Scientist: This site mixes oily side chains, charged ones and loop backbone that can take hydrogen bonds. How does a small binder cover the first while satisfying the rest? The target is an AraC family transcriptional regulator from Desulfovibrionales, possibly just one domain of it.

Its sequence is: MGKTPTNRQVRFWRDPDLPGVEVRRSSYREEAFRPHVHDAYSLGFIEHGRTTFELEGGRHVATAGQLVFIGPGLAHACNPDPDSDMAYTMFYVAPAWLTATARELFGPEAEPPRFPDPVVDDGPLAERLRALQTAIADNADRLEKETLLVQLLAEAVSRHGAPGPVSGPERGPAPRPAGRDAVRAVRDYLAAHLAEKVSLDELAEAASLSRCHLLRVFQAATGLPPHAYQNQLRVDLGKRLLAQGLPVSRVAAETGFADQAHFTRVFRQFTGATPGQYLAGGRS

The starting 65-residue minibinder is: MFIDLSEDFKDFEEVREKFIKAFKENGVDFDEFLENLKEFLNKYPKFRKYYFELWDLFYKYLKEQ

This is the structural model for those sequences.
């Protein structure tokens, strides 16, 4: 009797806050894939099992805990180990994201990155990938998801990317004024748009910095990424509105959360209590 | 802060020592560090993998000021 077919579970997400990004989560066994080509970068994490794949004439093995990086336009075929369940998460990221990241880190003439080592061990980067996956699955705010994506790409490109040579004098754009005033601009923008959907590009524009530099500057100055700072402001407003007697569903809307469940989760993260528990403590 | 790009660097420890010296002699400024980092990593692409280590070094000396 041959091997029993394994249930295949494949899920895809295309988050509208992250255009050009598609997330695939797959769980399967013994389903070999035909050679295929993607127009996007493939950034993956092996959750369980072991797979062998062919890439650029080389054979590669990826096992649980490892990351996989495959550039666009490269044909590959995956052959999961028939004796184990294979599970992975793959981010398909449009080349424009990776090119923009490389240029934000290394200057306007940086070339799209290549990934010469398609299988790597990088625990901190794997944690970034899983944090982004979770934020997408939990329908986190745009700012949080964009921040996690930019951080993931910046770390992947810097640690594992290979550039083409950059030579000769470059006439890059003149730097915009930056530094101390950038943090104030971001704080002011978040406060002025507290209940609104805010993108990372809006903050970068307000700060006159690239997205990668904005995140560095803001983290250094405040100890928080911008989305956590925004949530702190929203929770502080939420406490005031709860104290005024507004129902929790109304407070969630007034503070810019998509729904009451999301507000309650964030409120608990920042205060240690649900909104109801917070109100009960205040009345006793 | 200004890093002399006419020098040759054998390994990251030499690079690290040069950035430390520059921080001590010229102080720590975000805009200056950012521009010097970009120029350095474009001239010496083999050190791009230390991008975040150089930022960590910068933050250490920023905090000590």
């Amino acid at each position: 009797m041959g091997k029993t077919p394994t249930n295949r579970q494949v899920r895809f997400w295309r988050d509208p806050d992250l255009p050009g990004v598609e997330v695939r989560r797959s769980s399967y066994r013994e389903e070999a894939f035909r050679p295929h080509v993607h127009d996007a970068y493939s950034l993956g994490f092996i959750e369980h099992g072991r797979t062998t794949f062919e890439l650029e004439g080389g054979r590669h093995v990826a096992t649980a805990g490892q990351l996989v990086f495959i550039g666009p336009g490269l044909a590959h075929a995956c052959n999961p180990d028939p004796d184990s369940d294979m599970a992975y998460t793959m981010f398909y990221v449009a080349p424009a994201w990776l090119t923009a990241t490389a240029r934000e880190l290394f200057g306007p003439e940086a070339e799209p990155p290549r990934f010469p080592d398609p299988v790597v061990d990088d625990g901190p980067l794997a944690e970034r990938l899983r944090a982004l996956q979770t934020a997408i699955a939990d329908n986190a705010d745009r700012l949080e998801k964009e921040t996690l994506l930019v951080q993931l790409l910046a770390e992947a490109v810097s640690r594992h990317g290979a550039p083409g040579p950059v030579s000769g004098p470059e006439r890059g754009p003149a730097p915009r004024p930056a530094g101390r005033d950038a943090v104030r601009a971001v704080r002011d923008y978040l406060a002025a748009h507290l209940a609104e959907k805010v993108s990372l590009d809006e903050l970068a524009e307000a700060a006159s910095l690239s997205r990668c530099h904005l995140l560095r500057v803001f983290q250094a100055a405040t100890g928080l990424p911008p989305h956590a700072y925004q949530n702190q402001l929203r929770v502080d407003l939420g406490k005031r509105l709860l104290a005024q007697g507004l129902p929790v569903s109304r407070v969630a809307a007034e503070t810019g959360f998509a729904d009451q469940a999301h507000f309650t989760r964030v409120f608990r993260q920042f205060t240690g209590a649900t909104p109801g528990q917070y109100l009960a403590g205040g009345r006793s | 802060m200004f890093i002399d790009l006419s020098e040759d660097f054998k390994d990251f420890e030499e690079v690290r020592e040069k950035f430390i010296k520059a921080f001590k002699e010229n102080g720590v400024d975000f805009d200056e560090f950012l521009e010097n980092l970009k120029e350095f990593l474009n001239k010496y692409p083999k050190f791009r993998k230390y991008y975040f280590e150089l930022w960590d070094l910068f933050y250490k000396y920023l905090k000590e000021q």

Colleague: Every structure and outcome here is computed, and none has been checked by experiment. Each variant is compared with the reference, the best design so far. Residues we discuss below position 100 are the binder's, and those above it are the target's.

Scientist: Take Lys38→Glu. The lysine, in the binder's second helix, only grazes the target's Glu104 and Leu105.

Colleague: Predicted affinity falls, and the variant has no reliable placement on the target. A negative charge near Glu104 may be unwelcome.

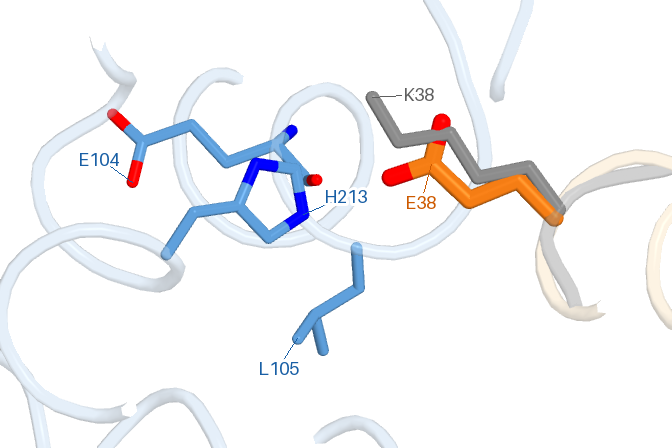
Lys38→Glu overlaid on the reference pose near Glu104, Leu105 and His213, with the old side chain gray, the new one orange and target residues blue. The close-ups each come from a single predicted structure, whose polar contacts are dashed; the discussion ignores those that don't recur across predictions.

Scientist: And Asn42→Tyr + Phe52→Met? Asn42 hydrogen-bonds to the backbone of Phe106, while Phe52, in the third helix, rests against Ala154, Glu155, Ser158 and Arg216.

Colleague: Computed binding goes down, and the pose is uncertain. Losing either a small hydrogen-bonding amide or a rigid ring could be responsible.

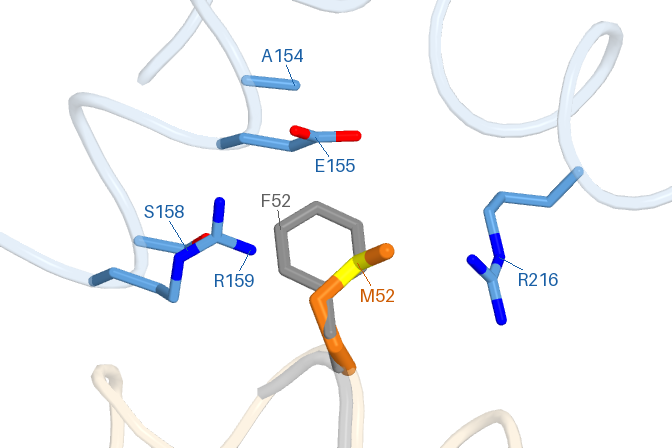
Phe52→Met with the target's Ala154, Glu155, Ser158 and Arg216.

Scientist: What about Leu34→Ala + Lys49→Leu? Leu34 meets His213, and Lys49, in the loop between those binder helices, lies along Arg159.

Colleague: The pair is predicted to diminish binding, with no dependable pose. Alanine may be too short to cover His213, though the loop replacement could also contribute.

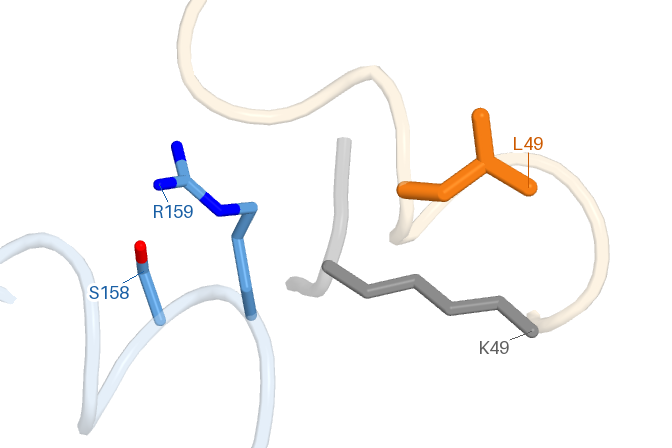
Lys49→Leu beside the target's Ser158 and Arg159.

Scientist: Then Leu34→Phe + Phe52→Tyr, enlarging the residue on His213 and adding a hydroxyl to the ring by Ala154 and Ser158?

Colleague: Predicted affinity is about level, so the reference stays. The placement is too uncertain to establish that either ring fits.

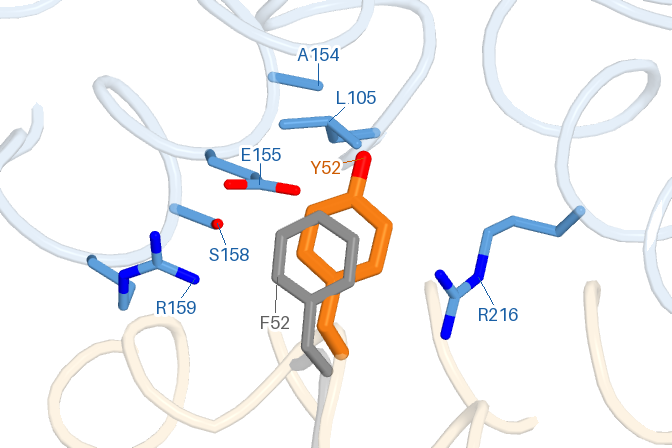
Phe52→Tyr among the target's Leu105, Ala154, Glu155, Ser158 and Arg216.

Scientist: How does Leu41→Asp + Lys49→Arg fare? Leu41 leans on Phe106, and Lys49 on Arg159.

Colleague: The modelled interface deteriorates, leaving no trustworthy pose. A carboxylate against a phenyl ring would give up water for little return, but arginine's share of the loss is unknown.

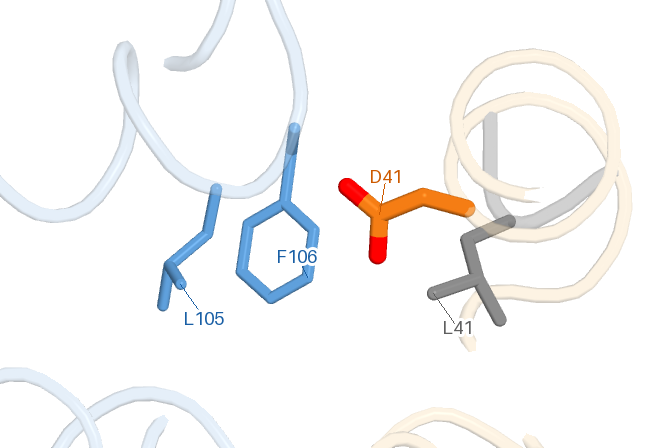
Leu41→Asp overlaid on the reference pose near the target's Leu105 and Phe106.

Scientist: Consider Tyr51→Arg. This third-helix tyrosine sits against Leu105.

Colleague: Predicted affinity is lower, and the binder's position is unresolved. A flexible, charged side chain probably covers leucine less well than a ring does.

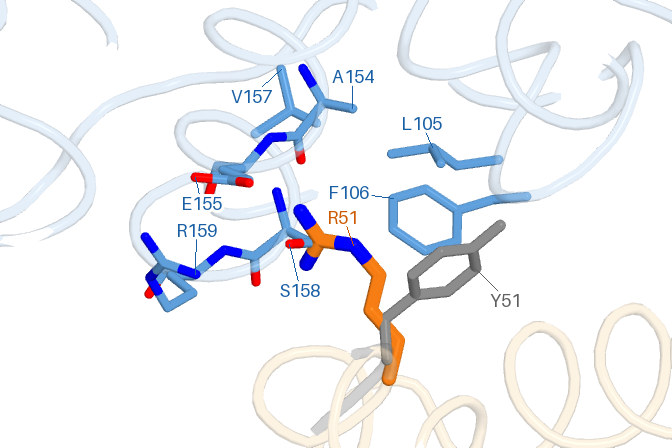
Tyr51→Arg overlaid on the reference pose near the target's Leu105, Phe106 and Ser158.

Scientist: What of Lys38→Tyr + Arg48→Gln? Lys38 has that faint contact with Glu104 and Leu105, and Arg48, in the binder's loop, touches Phe106 and Pro163.

Colleague: Computed binding goes up sharply, and this becomes the reference. Tyr38 hydrogen-bonds to the backbone of Leu105 and lies against Phe106 and the loop from Val166 to Pro169. Gln48 touches Pro163 and Val166 and hydrogen-bonds to the backbone of Gly164. The binder's Asp31 gains a salt bridge with Arg176, Asn42 moves its hydrogen bond from Phe106 to Val166, and Leu41 leaves Phe106. Neutral hydrogen-bonding groups seem to suit this loop, though neither replacement can take the credit alone.

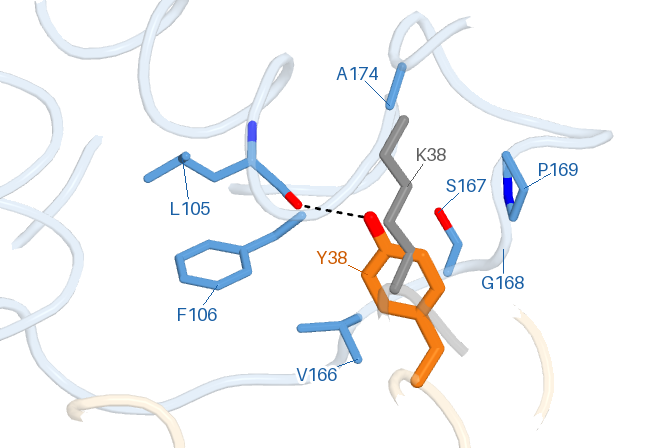
Lys38→Tyr with the target's Leu105, Phe106 and Val166 through Pro169.

Scientist: On that design, what does Lys49→Tyr do? The lysine still lies along Arg159.

Colleague: Predicted affinity falls steeply, and no pose is convincing. A ring can stack against arginine, so the known contacts don't explain this.

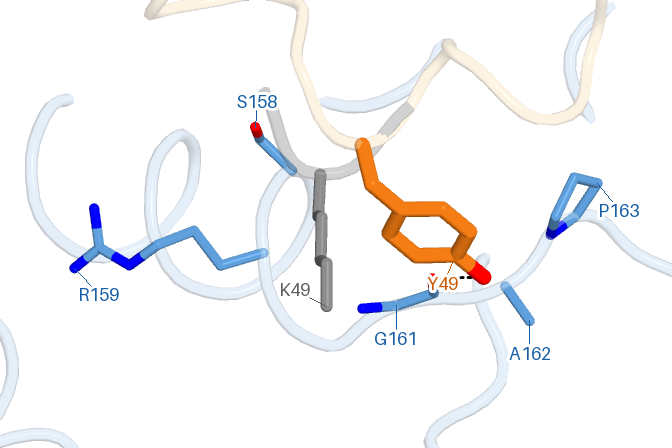
Lys49→Tyr near the target's Ser158, Arg159 and Pro163.

Scientist: And Tyr59→Leu? That third-helix residue covers Arg216, Val217 and Ala220.

Colleague: The modelled interface improves, and leucine is carried forward. It keeps the same partners, suggesting that a compact nonpolar side chain is enough here. Farther off, Gln48 gains hydrogen bonds to the backbone of Val157, Ser158 and Gly161, while the Asp31–Arg176 salt bridge, the Tyr38–Pro169 contact and the Asn42–Val166 hydrogen bond disappear. The gain may partly reflect the binder settling differently.

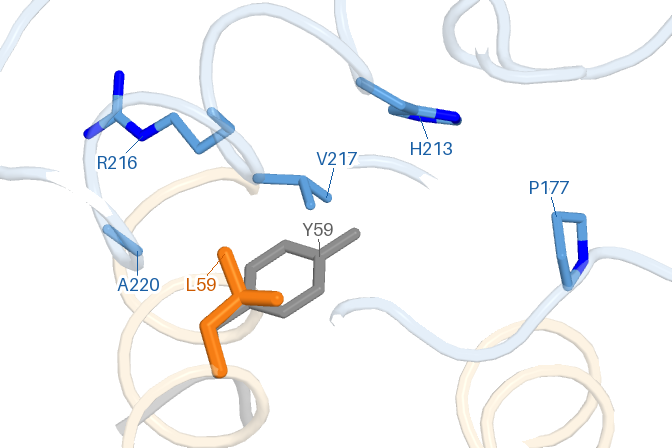
Tyr59→Leu against the target's Arg216, Val217 and Ala220.

Scientist: How about Phe30→Arg + Tyr51→Leu? In this reference, Phe30 touches Val217. Tyr51 contacts Leu105, Phe106 and Ser158, and hydrogen-bonds to His213 and the Leu105 backbone.

Colleague: Predicted affinity is much lower, without a credible pose. Leucine cannot make those hydrogen bonds, and arginine puts charge beside a valine. Either could be costly.

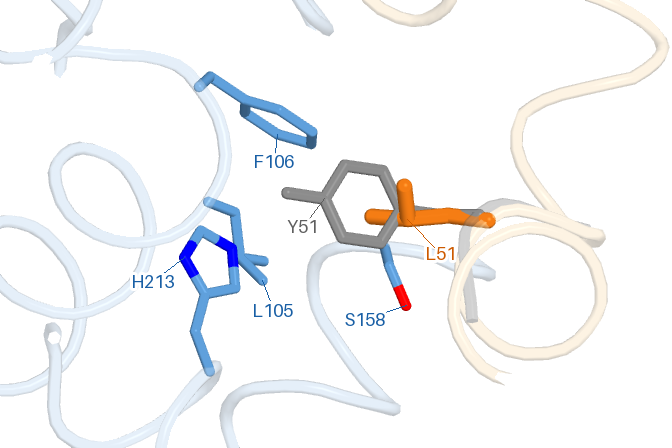
Tyr51→Leu overlaid on the reference pose near the target's Leu105, Phe106, Ser158 and His213.

Scientist: What happens with Lys49→Tyr + Trp55→Phe? Lys49 meets Arg159, and Trp55, in the third helix, meets His213.

Colleague: Together they are predicted to boost binding, and both enter the reference. Tyr49 stays on Arg159, while Phe55 reaches His213, Arg216 and Val217. The binder's Phe30 picks up His213, and its Glu35 gains contact with Pro169 and a salt bridge with Arg171. The smaller ring at 55 may seat better against that target helix.

Scientist: Yet Lys49→Tyr alone lowers predicted affinity steeply.

Colleague: In a design with Tyr59 and Trp55, yes. Its effect may depend on the rest of the binder, and without Trp55→Phe by itself we can't divide the gain.

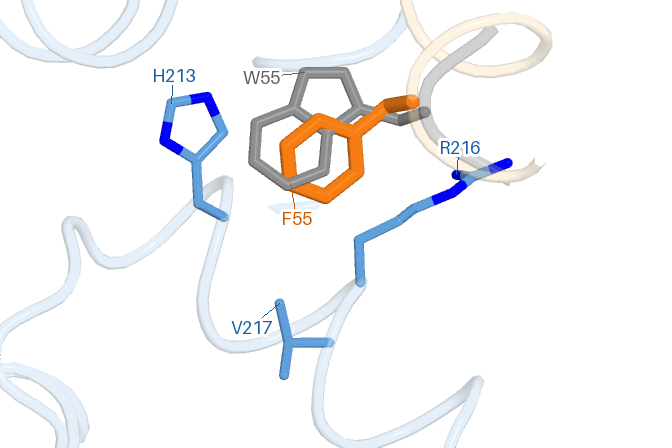
Trp55→Phe against the target's His213, Arg216 and Val217.

Scientist: Now Phe52→Trp + Phe55→Tyr. Phe52 contacts Leu105, Ala154, Glu155, Ser158 and Arg216, and Phe55 contacts His213, Arg216 and Val217.

Colleague: Computed binding goes down. Trp52 hydrogen-bonds to Ser158 and reaches Cys212 and His213, but leaves Ala154 and Glu155. Tyr55 keeps the same partners. Arg159 gains a salt bridge with the binder's Glu53 and a hydrogen bond with the Tyr49 backbone, yet Phe30 and Leu34 lose His213, and the Glu35–Arg171 salt bridge breaks. The bulkier rings may be displacing the second helix, at a cost the new bonds don't repay.

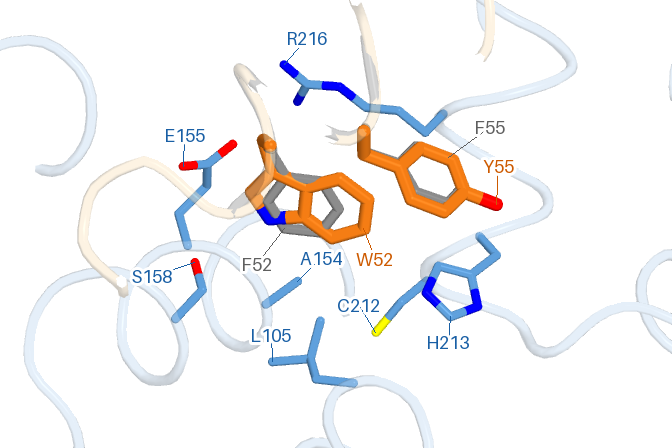
Phe52→Trp + Phe55→Tyr with the target's Leu105, Ser158, Cys212, His213 and Arg216.

Scientist: What about Phe30→Asp + Asn42→Gln? Phe30 now nestles against Ala178, Leu209 and His213. Asn42 touches Val166 and again hydrogen-bonds to its backbone.

Colleague: Predicted affinity falls. Asp30 touches only Pro177, and Gln42 merely brushes Val166. Tyr38 and Gln48 pick up Val166, and Gln48 also Pro163, but Tyr38 and Leu41 lose Pro165, and Glu35 loses Pro169. Aspartate probably leaves a nonpolar patch uncovered, and the longer amide may miss the backbone. Their effects can't be separated.

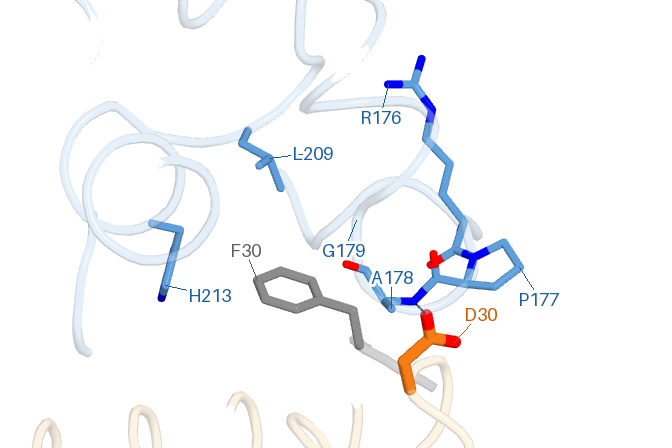
Phe30→Asp near the target's Pro177, Ala178, Leu209 and His213.

Scientist: And Leu34→Lys + Phe52→Tyr? Leu34 is on His213, and Phe52 sits amid Leu105, Ala154, Glu155, Ser158 and Arg216.

Colleague: The modelled interface deteriorates badly, and the pose is doubtful. Tyr52 with Phe34 makes little difference in the starting design, which casts suspicion on lysine's charge beside His213. But the reference has changed since, so tyrosine isn't cleared.

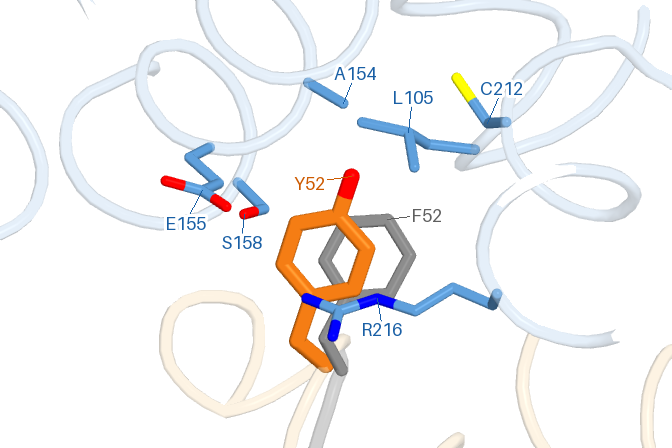
Phe52→Tyr with the target's Leu105, Ala154, Glu155, Ser158 and Arg216.

Scientist: How does Leu41→Gln do? That leucine now rests on Pro165.

Colleague: Computed binding drops a long way, with no secure placement. The proline ring presumably favors a hydrocarbon neighbor over an amide. That fits the earlier loss with Asp41, though leucine may also support the binder's own fold.

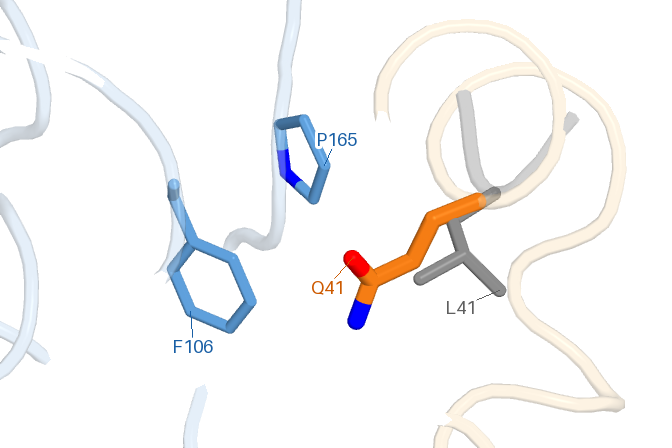
Leu41→Gln overlaid on the reference pose near the target's Phe106 and Pro165.

Scientist: What of Phe52→Val + Asp56→Ser? Phe52 spans the gap from Leu105 and Ala154 to Arg216, and Asp56 forms a salt bridge with that same arginine.

Colleague: Predicted affinity is far lower, and the model can't place the binder with confidence. Valine has less reach and fits helices less readily, while serine has no charge to pair with Arg216. Both could matter.

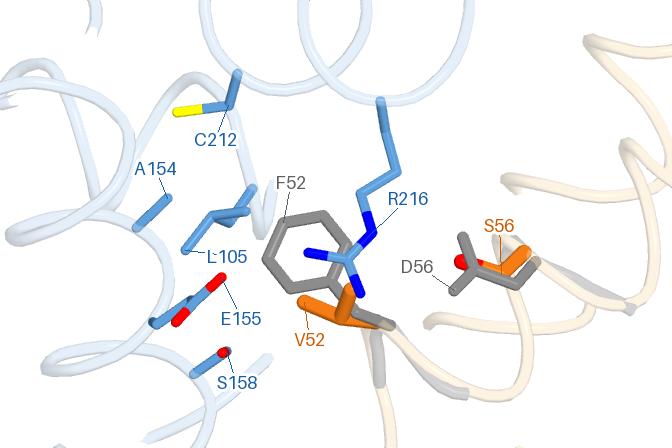
Phe52→Val + Asp56→Ser overlaid on the reference pose near the target's Leu105, Ala154, Ser158 and Arg216.

Scientist: Which design comes out best overall?

Colleague: The one carrying Lys38→Tyr + Arg48→Gln + Lys49→Tyr + Trp55→Phe + Tyr59→Leu. Its predicted affinity is far higher than the starting design's, and its interface is modelled with confidence.

Its sequence is: MFIDLSEDFKDFEEVREKFIKAFKENGVDFDEFLENLYEFLNKYPKFQYYYFELFDLFLKYLKEQ

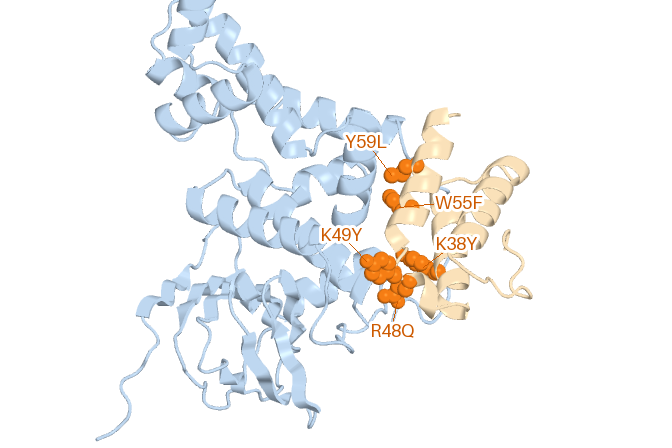
The final complex, with the target pale blue, the binder pale orange and side chains that differ from the start as orange spheres.

Scientist: So what does this target want from a binder?

Colleague: The predictions favor nonpolar coverage along the target helix from His213 to Ala220, supplied by Phe30, Leu34, Phe55 and a compact Leu59, with Phe52 reaching across to Leu105 and Ala154. Leu41 covers Pro165.

They also favor neutral groups that hydrogen-bond to target backbone: Tyr38 and Tyr51 at Leu105, Asn42 at Val166, and Gln48 at Val157, Ser158, Gly161 and Gly164. Acids meet arginines, with Glu35 pairing with Arg171 and Asp56 with Arg216, and Asp31 hydrogen-bonding to the Arg176 backbone. Tyr49 lies on Arg159, but seems to depend on context.

They disfavor Glu38, Arg51 and polar residues at 41. Since the evidence comes from paired replacements, they argue more tentatively against charge at 30 or 34, shrinking Phe52 while removing the acid at 56, and enlarging the rings at 52 and 55 together.